A tyrosine at the end of a helix, just where the chain turns into a loop, is the landmark of this site on a transcriptional regulator from Sphingomonadaceae. The binder is an antibody Fv. Every structure here is computed and every binding outcome is inferred from those structures, with nothing measured.

Target sequence: MAQDDQAPIAAHALQLALKAAGDNQSELARVCGCSQGAVWQMLNKPQPRLSHLYVLKVEQAYGIPRHLLRPDIYPRPIEAVQTDQVQAA

Starting design: VH: QVQLQQSGPELVKPGASVKISCKASGYTFTDDYISWVKQRPGEGPEWIGRIYPSDGSASSTGKFKDKATLTADKSSNTAYIHLSSLTSEDSAVYFCARSTRIRGMRYWGQGTTLTVSS VL: DIQMTQSPASLSASVGEAVTITCRLSENVFYVLAWYQQKQGKSPQLLVYRASNLKEGVPSRFSGSGSGTQFSLKINSLQPEDFGTYYCQHLLIVPFTFGGGTKLEIK

Co-folded model of the target and the binder:
Amino acid sequence: MAQDDQAPIAAHALQLALKAAGDNQSELARVCGCSQGAVWQMLNKPQPRLSHLYVLKVEQAYGIPRHLLRPDIYPRPIEAVQTDQVQAA
Amino acid sequence: QVQLQQSGPELVKPGASVKISCKASGYTFTDDYISWVKQRPGEGPEWIGRIYPSDGSASSTGKFKDKATLTADKSSNTAYIHLSSLTSEDSAVYFCARSTRIRGMRYWGQGTTLTVSS
Amino acid sequence: DIQMTQSPASLSASVGEAVTITCRLSENVFYVLAWYQQKQGKSPQLLVYRASNLKEGVPSRFSGSGSGTQFSLKINSLQPEDFGTYYCQHLLIVPFTFGGGTKLEIK
Repeated sequence: MAQDDQAPIAAHALQLALKAAGDNQSELARVCGCSQGAVWQMLNKPQPRLSHLYVLKVEQAYGIPRHLLRPDIYPRPIEAVQTDQVQAA
Repeated sequence: QVQLQQSGPELVKPGASVKISCKASGYTFTDDYISWVKQRPGEGPEWIGRIYPSDGSASSTGKFKDKATLTADKSSNTAYIHLSSLTSEDSAVYFCARSTRIRGMRYWGQGTTLTVSS
Repeated sequence: DIQMTQSPASLSASVGEAVTITCRLSENVFYVLAWYQQKQGKSPQLLVYRASNLKEGVPSRFSGSGSGTQFSLKINSLQPEDFGTYYCQHLLIVPFTFGGGTKLEIK
């Protein structure tokens, strides 16, 4: 996936996380274990994305896959049937 | 070799509570979620929620938040669903399943039939 | 909650034919969709995860495709053991809802 395609995906996944938090930045901050100001900063960057520090917490709380939250860090898993290997979650 | 063995059928009166067990074997119980599904006769499956046995964190749909409580006991490799204030609408088969997030519900228990009858 | 619509709701086909079942969603779920087969009186069994990956041991006559809001499950060369009900499920965000099902009957 090209770098430019990853930015819209990550921005969308961050908006899904905010929606899951009831559009409440303080609630998303609680889930992440960070300040509301940190959430505000992530949302207001030119290319919004969830900080790598919070990816697994958001995935656990809301179900949003890490590969969508940060596709630049967590590439989509390789298809196990095609590689003769079983791919973990 | 992965196996999820559920407790047997339950016949209960309205207003009672029931606890259905799901004993896991053949894998490390704390590695994956246990998800729960309700299926009424003639209907499709309905996702209830999931629990992460490693830390006991659980999430469920809003529909089930006052109906179902999910727990797990790491020492016995067993997940539980506790259903309270039972009505005839709770009569269904309840399934547990080992699930990972994007690989779906990979291994299923055999199901537990709950009948709520006056 | 993400709305999921399976079509057709039921179909009949002969052994050896190919069939396609579709799942449409109200929101983009990217690639995170699974397909299950359920035989009467049994638990559902996973067939396909992440839109197109076959679970280990599933016959290659099954294939999944699609992304975003529309997905398909194709069964080539139907066998007698393929009849039952098929369900899609998204895995994007809780709740992980299922489709309404497609009942496949073998003539």

Numbering runs sequentially along each chain. Binder residues carry VH or VL, and target residues carry no chain label. The baseline is the best design so far, initially the starting one.

Problem. VL N53G edits a CDR-L2 asparagine that hydrogen-bonds to Glu79 and rests against it. Is this design predicted to be a stronger binder than the baseline?

Solution. No, weaker. The model finds no reliable placement for it. Glycine has no side chain to offer Glu79 and may also loosen the loop. The baseline stays.

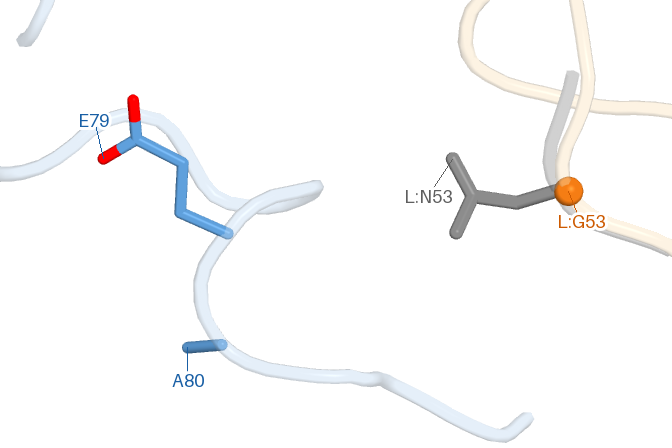
VL N53G near Glu79 and Ala80, with the old side chain gray, the new one orange and target residues blue. Dashes in these pictures mark polar contacts in a single prediction; the text follows the consensus of the predictions, so the two can differ.

Problem. VL Y31D replaces a CDR-L1 tyrosine lying against Arg76. Is this design predicted to be worse at binding than the baseline?

Solution. No, it is better. VL Asp31 forms a salt bridge with Arg76, which probably prefers an opposite charge to a ring. Glu79 also gains a salt bridge from VH Arg103 and packing from VL Tyr49 and VL Arg50. The edit is carried forward.

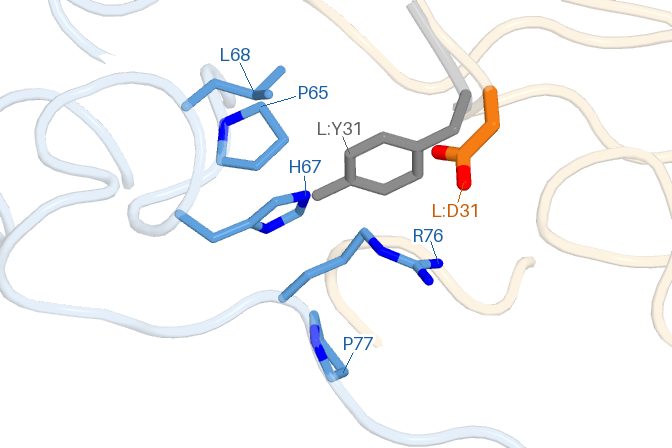
VL Y31D beside Pro65, His67, Leu68, Arg76 and Pro77.

Problem. In CDR-H2, VH Arg50 hydrogen-bonds to the backbone of Glu59 and Gln60, while VL Asp31 pairs with Arg76. Is VH R50Q + VL D31W likely to strengthen binding?

Solution. No, it probably weakens it greatly, and no dependable pose emerges. Tryptophan cannot keep the salt bridge and glutamine has less reach than arginine, so either edit could be responsible. Both are dropped.

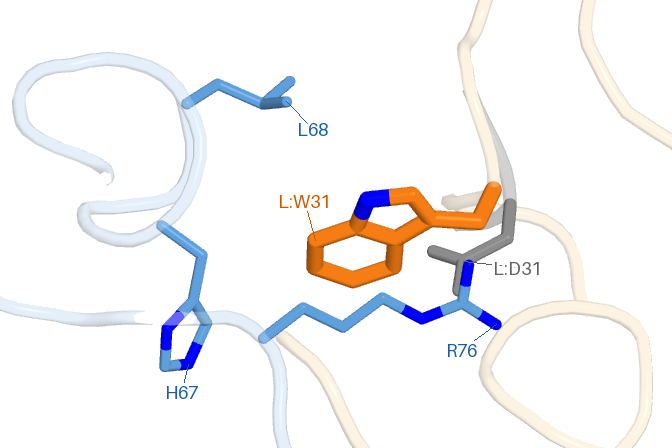
VL D31W with His67, Leu68 and Arg76.

Problem. VH Ala58 in CDR-H2 has no steady contact. In CDR-H3, VH Arg101 salt-bridges Glu59 but presses against the like-charged Arg66, and VH Ile102 touches Pro65, His67 and Pro77. In CDR-L3, VL Val94 meets Tyr62 through packing and a backbone hydrogen bond. Assess whether VH A58T + VH R101N + VH I102T + VL V94L is likely to gain or lose affinity.

Solution. Likely to gain affinity. VH Thr58 hydrogen-bonds to Gln60 through its backbone, VH Asn101 hydrogen-bonds to Glu59, and VH Thr102 keeps only His67. VL Leu94 holds Tyr62 and also reaches Gly63. VH Arg50 and VH Asp55 lose their hydrogen bonds to the target. Relief of the repulsion near Arg66 may help, though no edit can be credited alone. All four join the baseline.

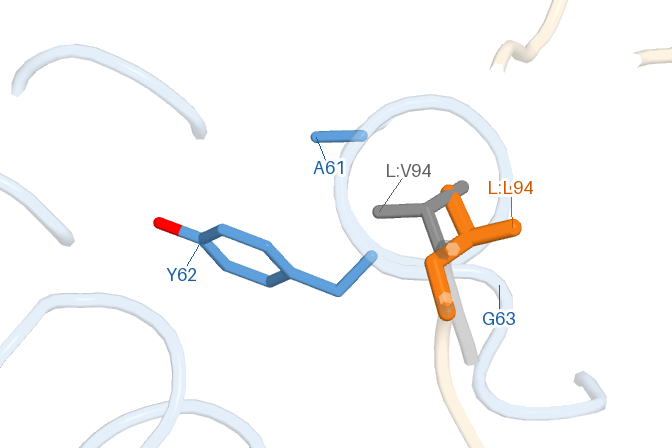
VL V94L alongside Ala61, Tyr62 and Gly63.

Problem. VH Thr102 rests on His67, and VL Phe30 in CDR-L1 covers His12 and Leu68. Tell me whether VH T102A + VL F30Y leaves predicted binding better or worse.

Solution. Much worse. VL Tyr30 keeps the packing and adds a hydrogen bond to His12, but VH Ala102 only grazes His67 and Glu79. The binder shifts, losing the VH Thr58 bond to Gln60 and a salt bridge from VL Arg50 to Glu79. These losses plausibly outweigh the new bond, and the baseline stands.

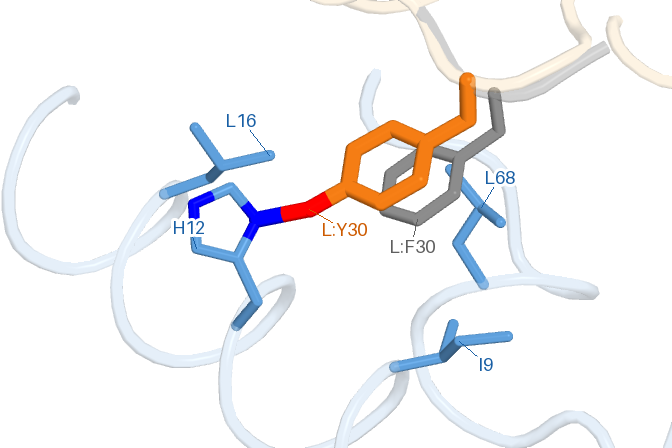
VL F30Y among Ile9, His12, Leu16 and Leu68.

Problem. VL Tyr49, a framework residue, now just brushes Glu79. Identify the predicted impact of VL Y49R on binding strength.

Solution. Predicted strength decreases. VL Arg49 makes no salt bridge to Glu79 and merely skims Ala80 and Val81. VH Arg50 and VH Ser57 pick up hydrogen bonds around Gln60, while VH Thr58 loses its own. The contacts give no clear explanation. The tyrosine stays.

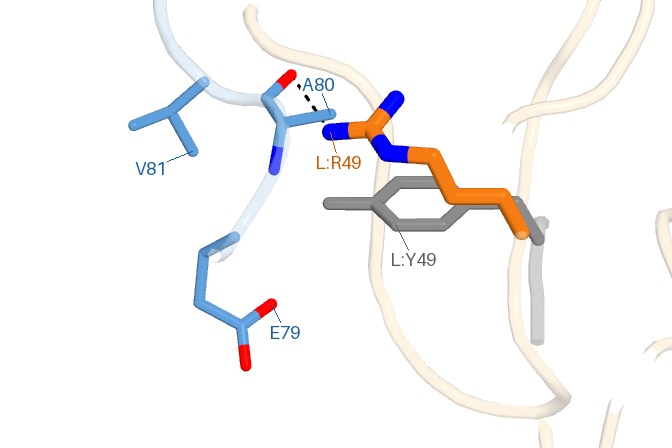
VL Y49R near Glu79, Ala80 and Val81.

Problem. VH Arg106 in CDR-H3 hardly reaches Thr83, and VL Phe96 in CDR-L3 lies against Gly63. Is the VH R106Y + VL F96Y design predicted to be a stronger binder than the baseline?

Solution. Yes, stronger. The pose shifts, and VL Tyr96 keeps the packing while hydrogen-bonding to the Gly63 backbone, which glycine leaves accessible. VH Tyr106 makes no steady contact. The new bond is a plausible cause, but the edits are not separated. Both are carried forward.

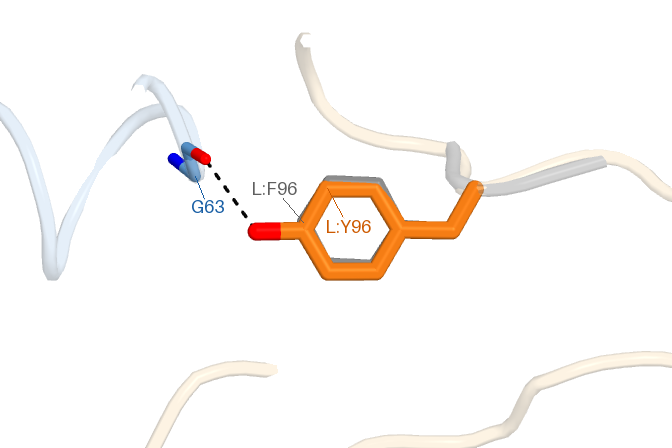
VL F96Y next to Gly63.

Problem. VH Thr58 hydrogen-bonds to Gln60 through its own backbone, and its neighbour VH Ser59 bonds to the Gln60 backbone. Is the VH T58N + VH S59Y design predicted to be worse at binding than the baseline?

Solution. Yes, far worse, with no trustworthy pose. Backbone bonds need a close approach, which a tyrosine ring might obstruct, although the asparagine could also be at fault. Neither is kept.

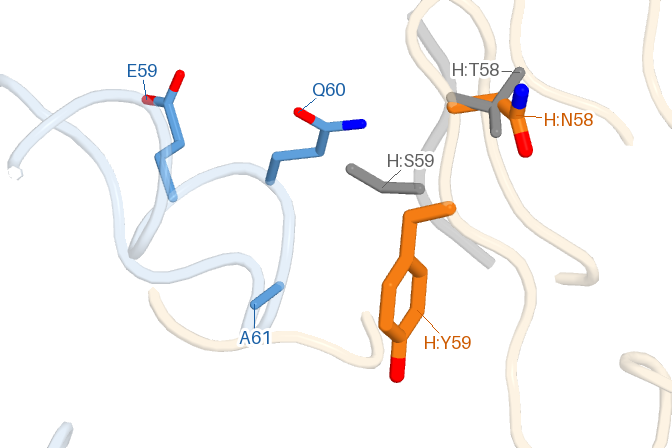
VH T58N + VH S59Y laid onto the baseline pose, near Glu59, Gln60 and Ala61.

Problem. In CDR-H1, VH Tyr27 has no steady contact, while VH Tyr33 hydrogen-bonds to Arg66 and touches Ala89. Is VH Y27A + VH Y33S likely to strengthen binding?

Solution. No, it probably weakens it. Neither new residue holds the target, the pose moves, and the VH Thr58 bond to Gln60 disappears. Serine seems too short to replace the tyrosine at Arg66, and the alanine may alter the loop's shape. The baseline is unchanged.

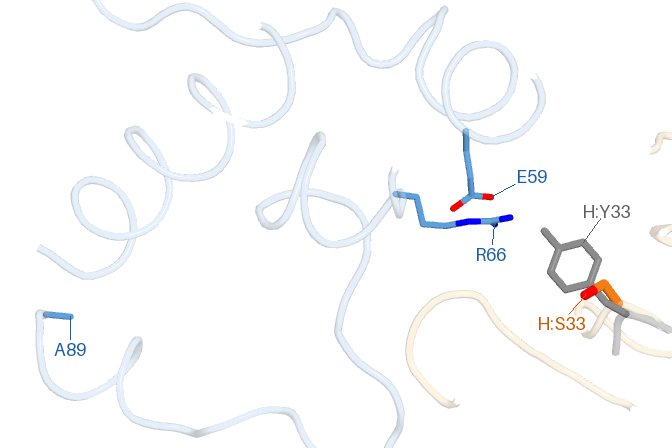
VH Y33S with Glu59, Arg66 and Ala89.

Problem. VH Ser57 in CDR-H2 has slight contact with Gln60, and VL Asp31 salt-bridges Arg76. Assess whether VH S57D + VL D31Y is likely to gain or lose affinity.

Solution. Likely to lose affinity. VH Asp57 sits against Gln60, and VL Tyr31 against Leu68 and Arg76. In the shifted pose, VH Arg50 regains its hydrogen bonds, VH Thr58 loses its bond, and VL Arg50 leaves Arg76. Giving up the salt bridge is a likely cost, since aspartate has already beaten tyrosine here as a single edit. Both edits are discarded.

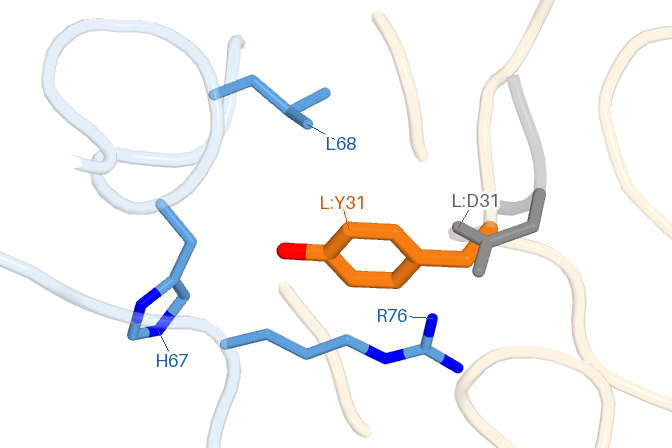
VL D31Y beside His67, Leu68 and Arg76.

Problem. VH Asp32 in CDR-H1 has no steady contact, and VH Thr102 leans on His67. In CDR-L3, VL Leu91 grazes Gly63 and Pro65, and VL Tyr96 bonds to Gly63. Tell me whether VH D32E + VH T102S + VL L91A + VL Y96M leaves predicted binding better or worse.

Solution. Much worse. VH Glu32 and VL Ala91 engage no more than their predecessors, VH Ser102 scarcely reaches His67, and VL Met96 lets go of Gly63. The binder moves, exchanging hydrogen bonds around Gln60 and losing the VL Arg50 salt bridge to Glu79. The lost grip on His67 and Gly63 may explain the drop. Nothing is kept.

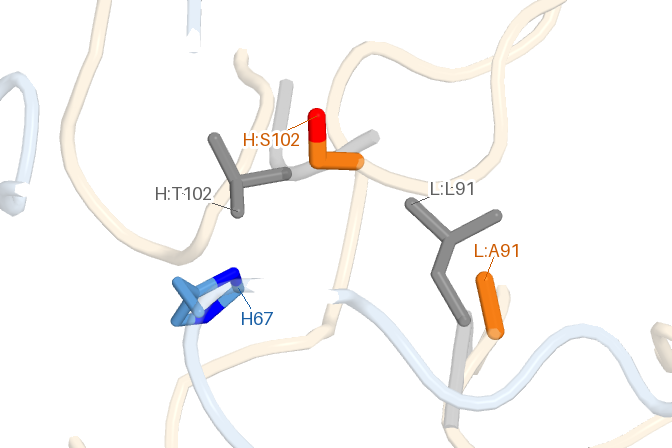
VH T102S + VL L91A, with His67 drawn.

Problem. VH Tyr33 contacts Arg66 and Ala89. Identify the predicted impact of VH Y33Q on binding strength.

Solution. Predicted strength decreases sharply. VH Gln33 finds no steady partner, and new contacts from VH Tyr52 to Glu59 and VL Glu56 to Val86 do not compensate. As with serine, a polar group alone seems insufficient without the ring's reach and packing. The tyrosine remains.

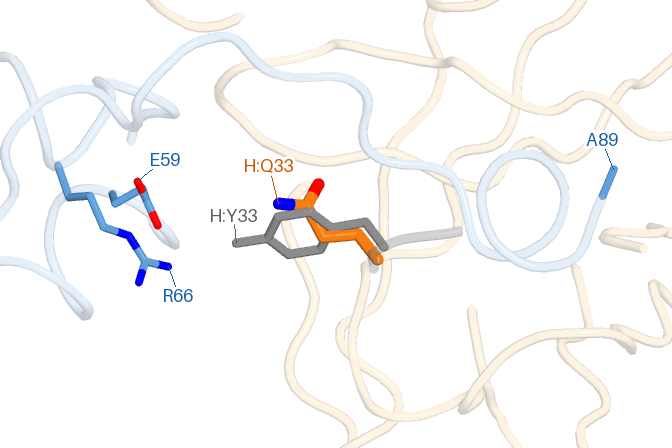
VH Y33Q near Glu59, Arg66 and Ala89.

Problem. VH Ser57 brushes Gln60, VL Phe30 covers His12 and Leu68, and VL Tyr96 bonds to Gly63. VL Arg50 in CDR-L2 salt-bridges Glu79 while lying against the like-charged Arg76. Is the VH S57T + VL F30W + VL R50E + VL Y96L design predicted to be a stronger binder than the baseline?

Solution. No, far weaker. VH Thr57 rests on Gln60, VL Trp30 keeps the same partners, and VL Glu50 trades Glu79 for a salt bridge with Arg76. VL Leu96 loses Gly63, and the pose shifts at the expense of the VH Thr58 bond. These losses may outweigh the relieved repulsion, so the charge reversal cannot be judged alone. The baseline holds.

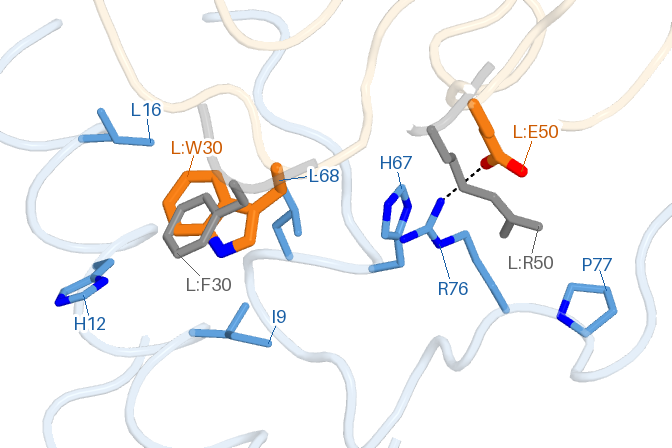
VL F30W + VL R50E, with target residues including His12, Leu68 and Arg76.

Problem. VH Ser59 bonds to the Gln60 backbone, and VL Phe30 lies over His12 and Leu68. Is the VH S59K + VL F30N design predicted to be worse at binding than the baseline?

Solution. Yes, far worse, and its placement is uncertain. Lysine may crowd the approach to Gln60, while asparagine offers little nonpolar surface to Leu68. Both are dropped.

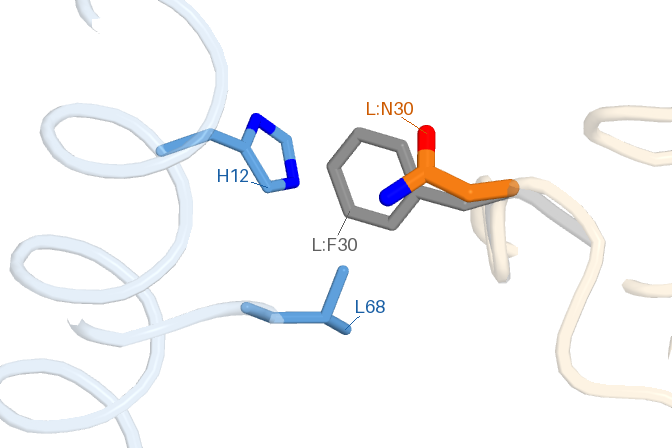
VL F30N laid onto the baseline pose, beside His12 and Leu68.

Problem. VH Asp31 in CDR-H1 skims Gln85, VH Ser59 bonds to Gln60, VH Asn101 bonds to Glu59, and VL Arg50 pairs with Glu79. Is VH D31L + VH S59L + VH N101M + VL R50K likely to strengthen binding?

Solution. No, it probably weakens it greatly. VH Leu31 only grazes Ala88. VH Leu59 touches Gln60 and VH Met101 touches Glu59, Pro65 and Arg66, both without hydrogen bonds. VL Lys50 loses Glu79 yet stays near the positive Arg76. Packing appears a poor substitute for these polar contacts, and the baseline stays.

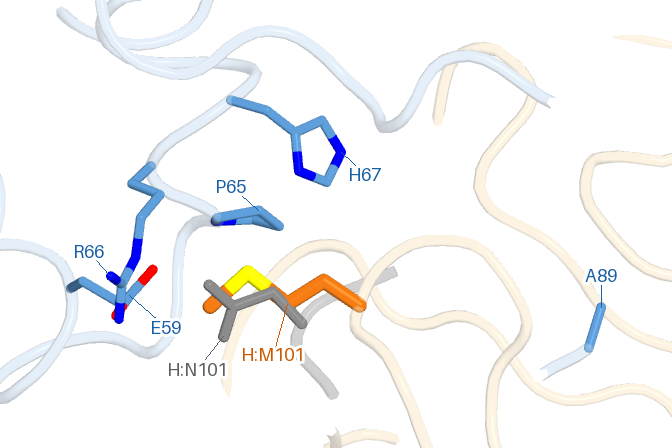
VH N101M among Glu59, Pro65, Arg66, His67 and Ala89.

Problem. VH Thr58 bonds to Gln60, VL Phe30 covers His12 and Leu68, VL Leu92 in CDR-L3 rests on Leu16, and VL Tyr96 bonds to Gly63. Assess whether VH T58F + VL F30N + VL L92F + VL Y96I is likely to gain or lose affinity.

Solution. Likely to lose a great deal of affinity, with no credible pose. The design removes the ring over Leu68 and the hydroxyl facing Gly63, and adds bulk near Gln60 and Leu16. Any of these could matter, and none is kept.

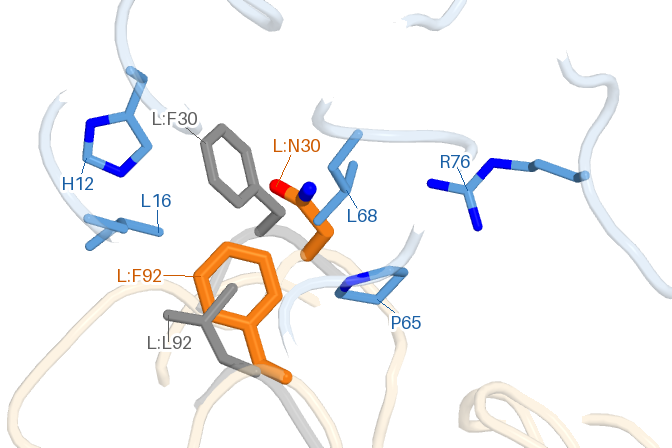
VL F30N + VL L92F, with target residues including His12, Leu16 and Leu68.

The best design overall carries VH A58T + VH R101N + VH I102T + VH R106Y + VL Y31D + VL V94L + VL F96Y. It is predicted to bind far better than the start, with a confidently modelled interface.

Final design: VH: QVQLQQSGPELVKPGASVKISCKASGYTFTDDYISWVKQRPGEGPEWIGRIYPSDGSTSSTGKFKDKATLTADKSSNTAYIHLSSLTSEDSAVYFCARSTNTRGMYYWGQGTTLTVSS VL: DIQMTQSPASLSASVGEAVTITCRLSENVFDVLAWYQQKQGKSPQLLVYRASNLKEGVPSRFSGSGSGTQFSLKINSLQPEDFGTYYCQHLLILPYTFGGGTKLEIK

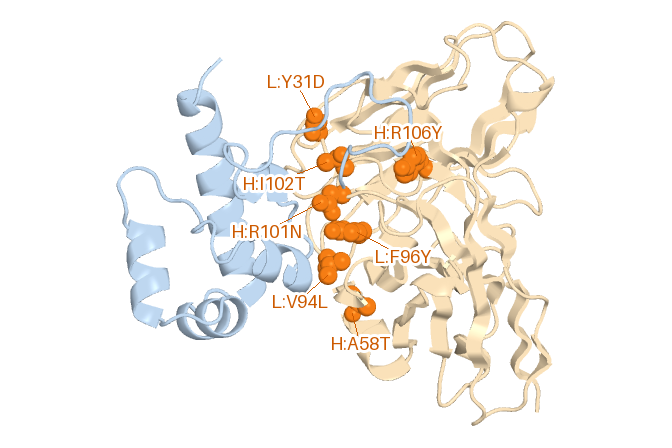
The whole final complex, with the target pale blue, the binder pale orange and side chains that differ from the start as orange spheres.

For this target, the predictions favor an acid at VL 31 for Arg76 and a tyrosine at VH 33 for Arg66, the preferences best supported by single edits, along with keeping VL Asn53 and VL Tyr49. Edits made in groups suggest small polar residues at VH 58, 59, 101 and 102 for Gln60, Glu59 and His67, a tyrosine at VL 96 for the Gly63 backbone, and an arginine at VL 50 for Glu79. The modelled nonpolar contacts come from VL Phe30 on His12 and Leu68, VL Leu92 on Leu16, VL Ile93 on Ile64 and VL Leu94 on Tyr62, with VL Glu27 pairing with Lys19 nearby. The predictions discourage bulky residues at VH 58 and 59, shrinking VH Thr102, removing the rings at VH 33, VL 30 or VL 96, and trading established polar contacts for packing alone.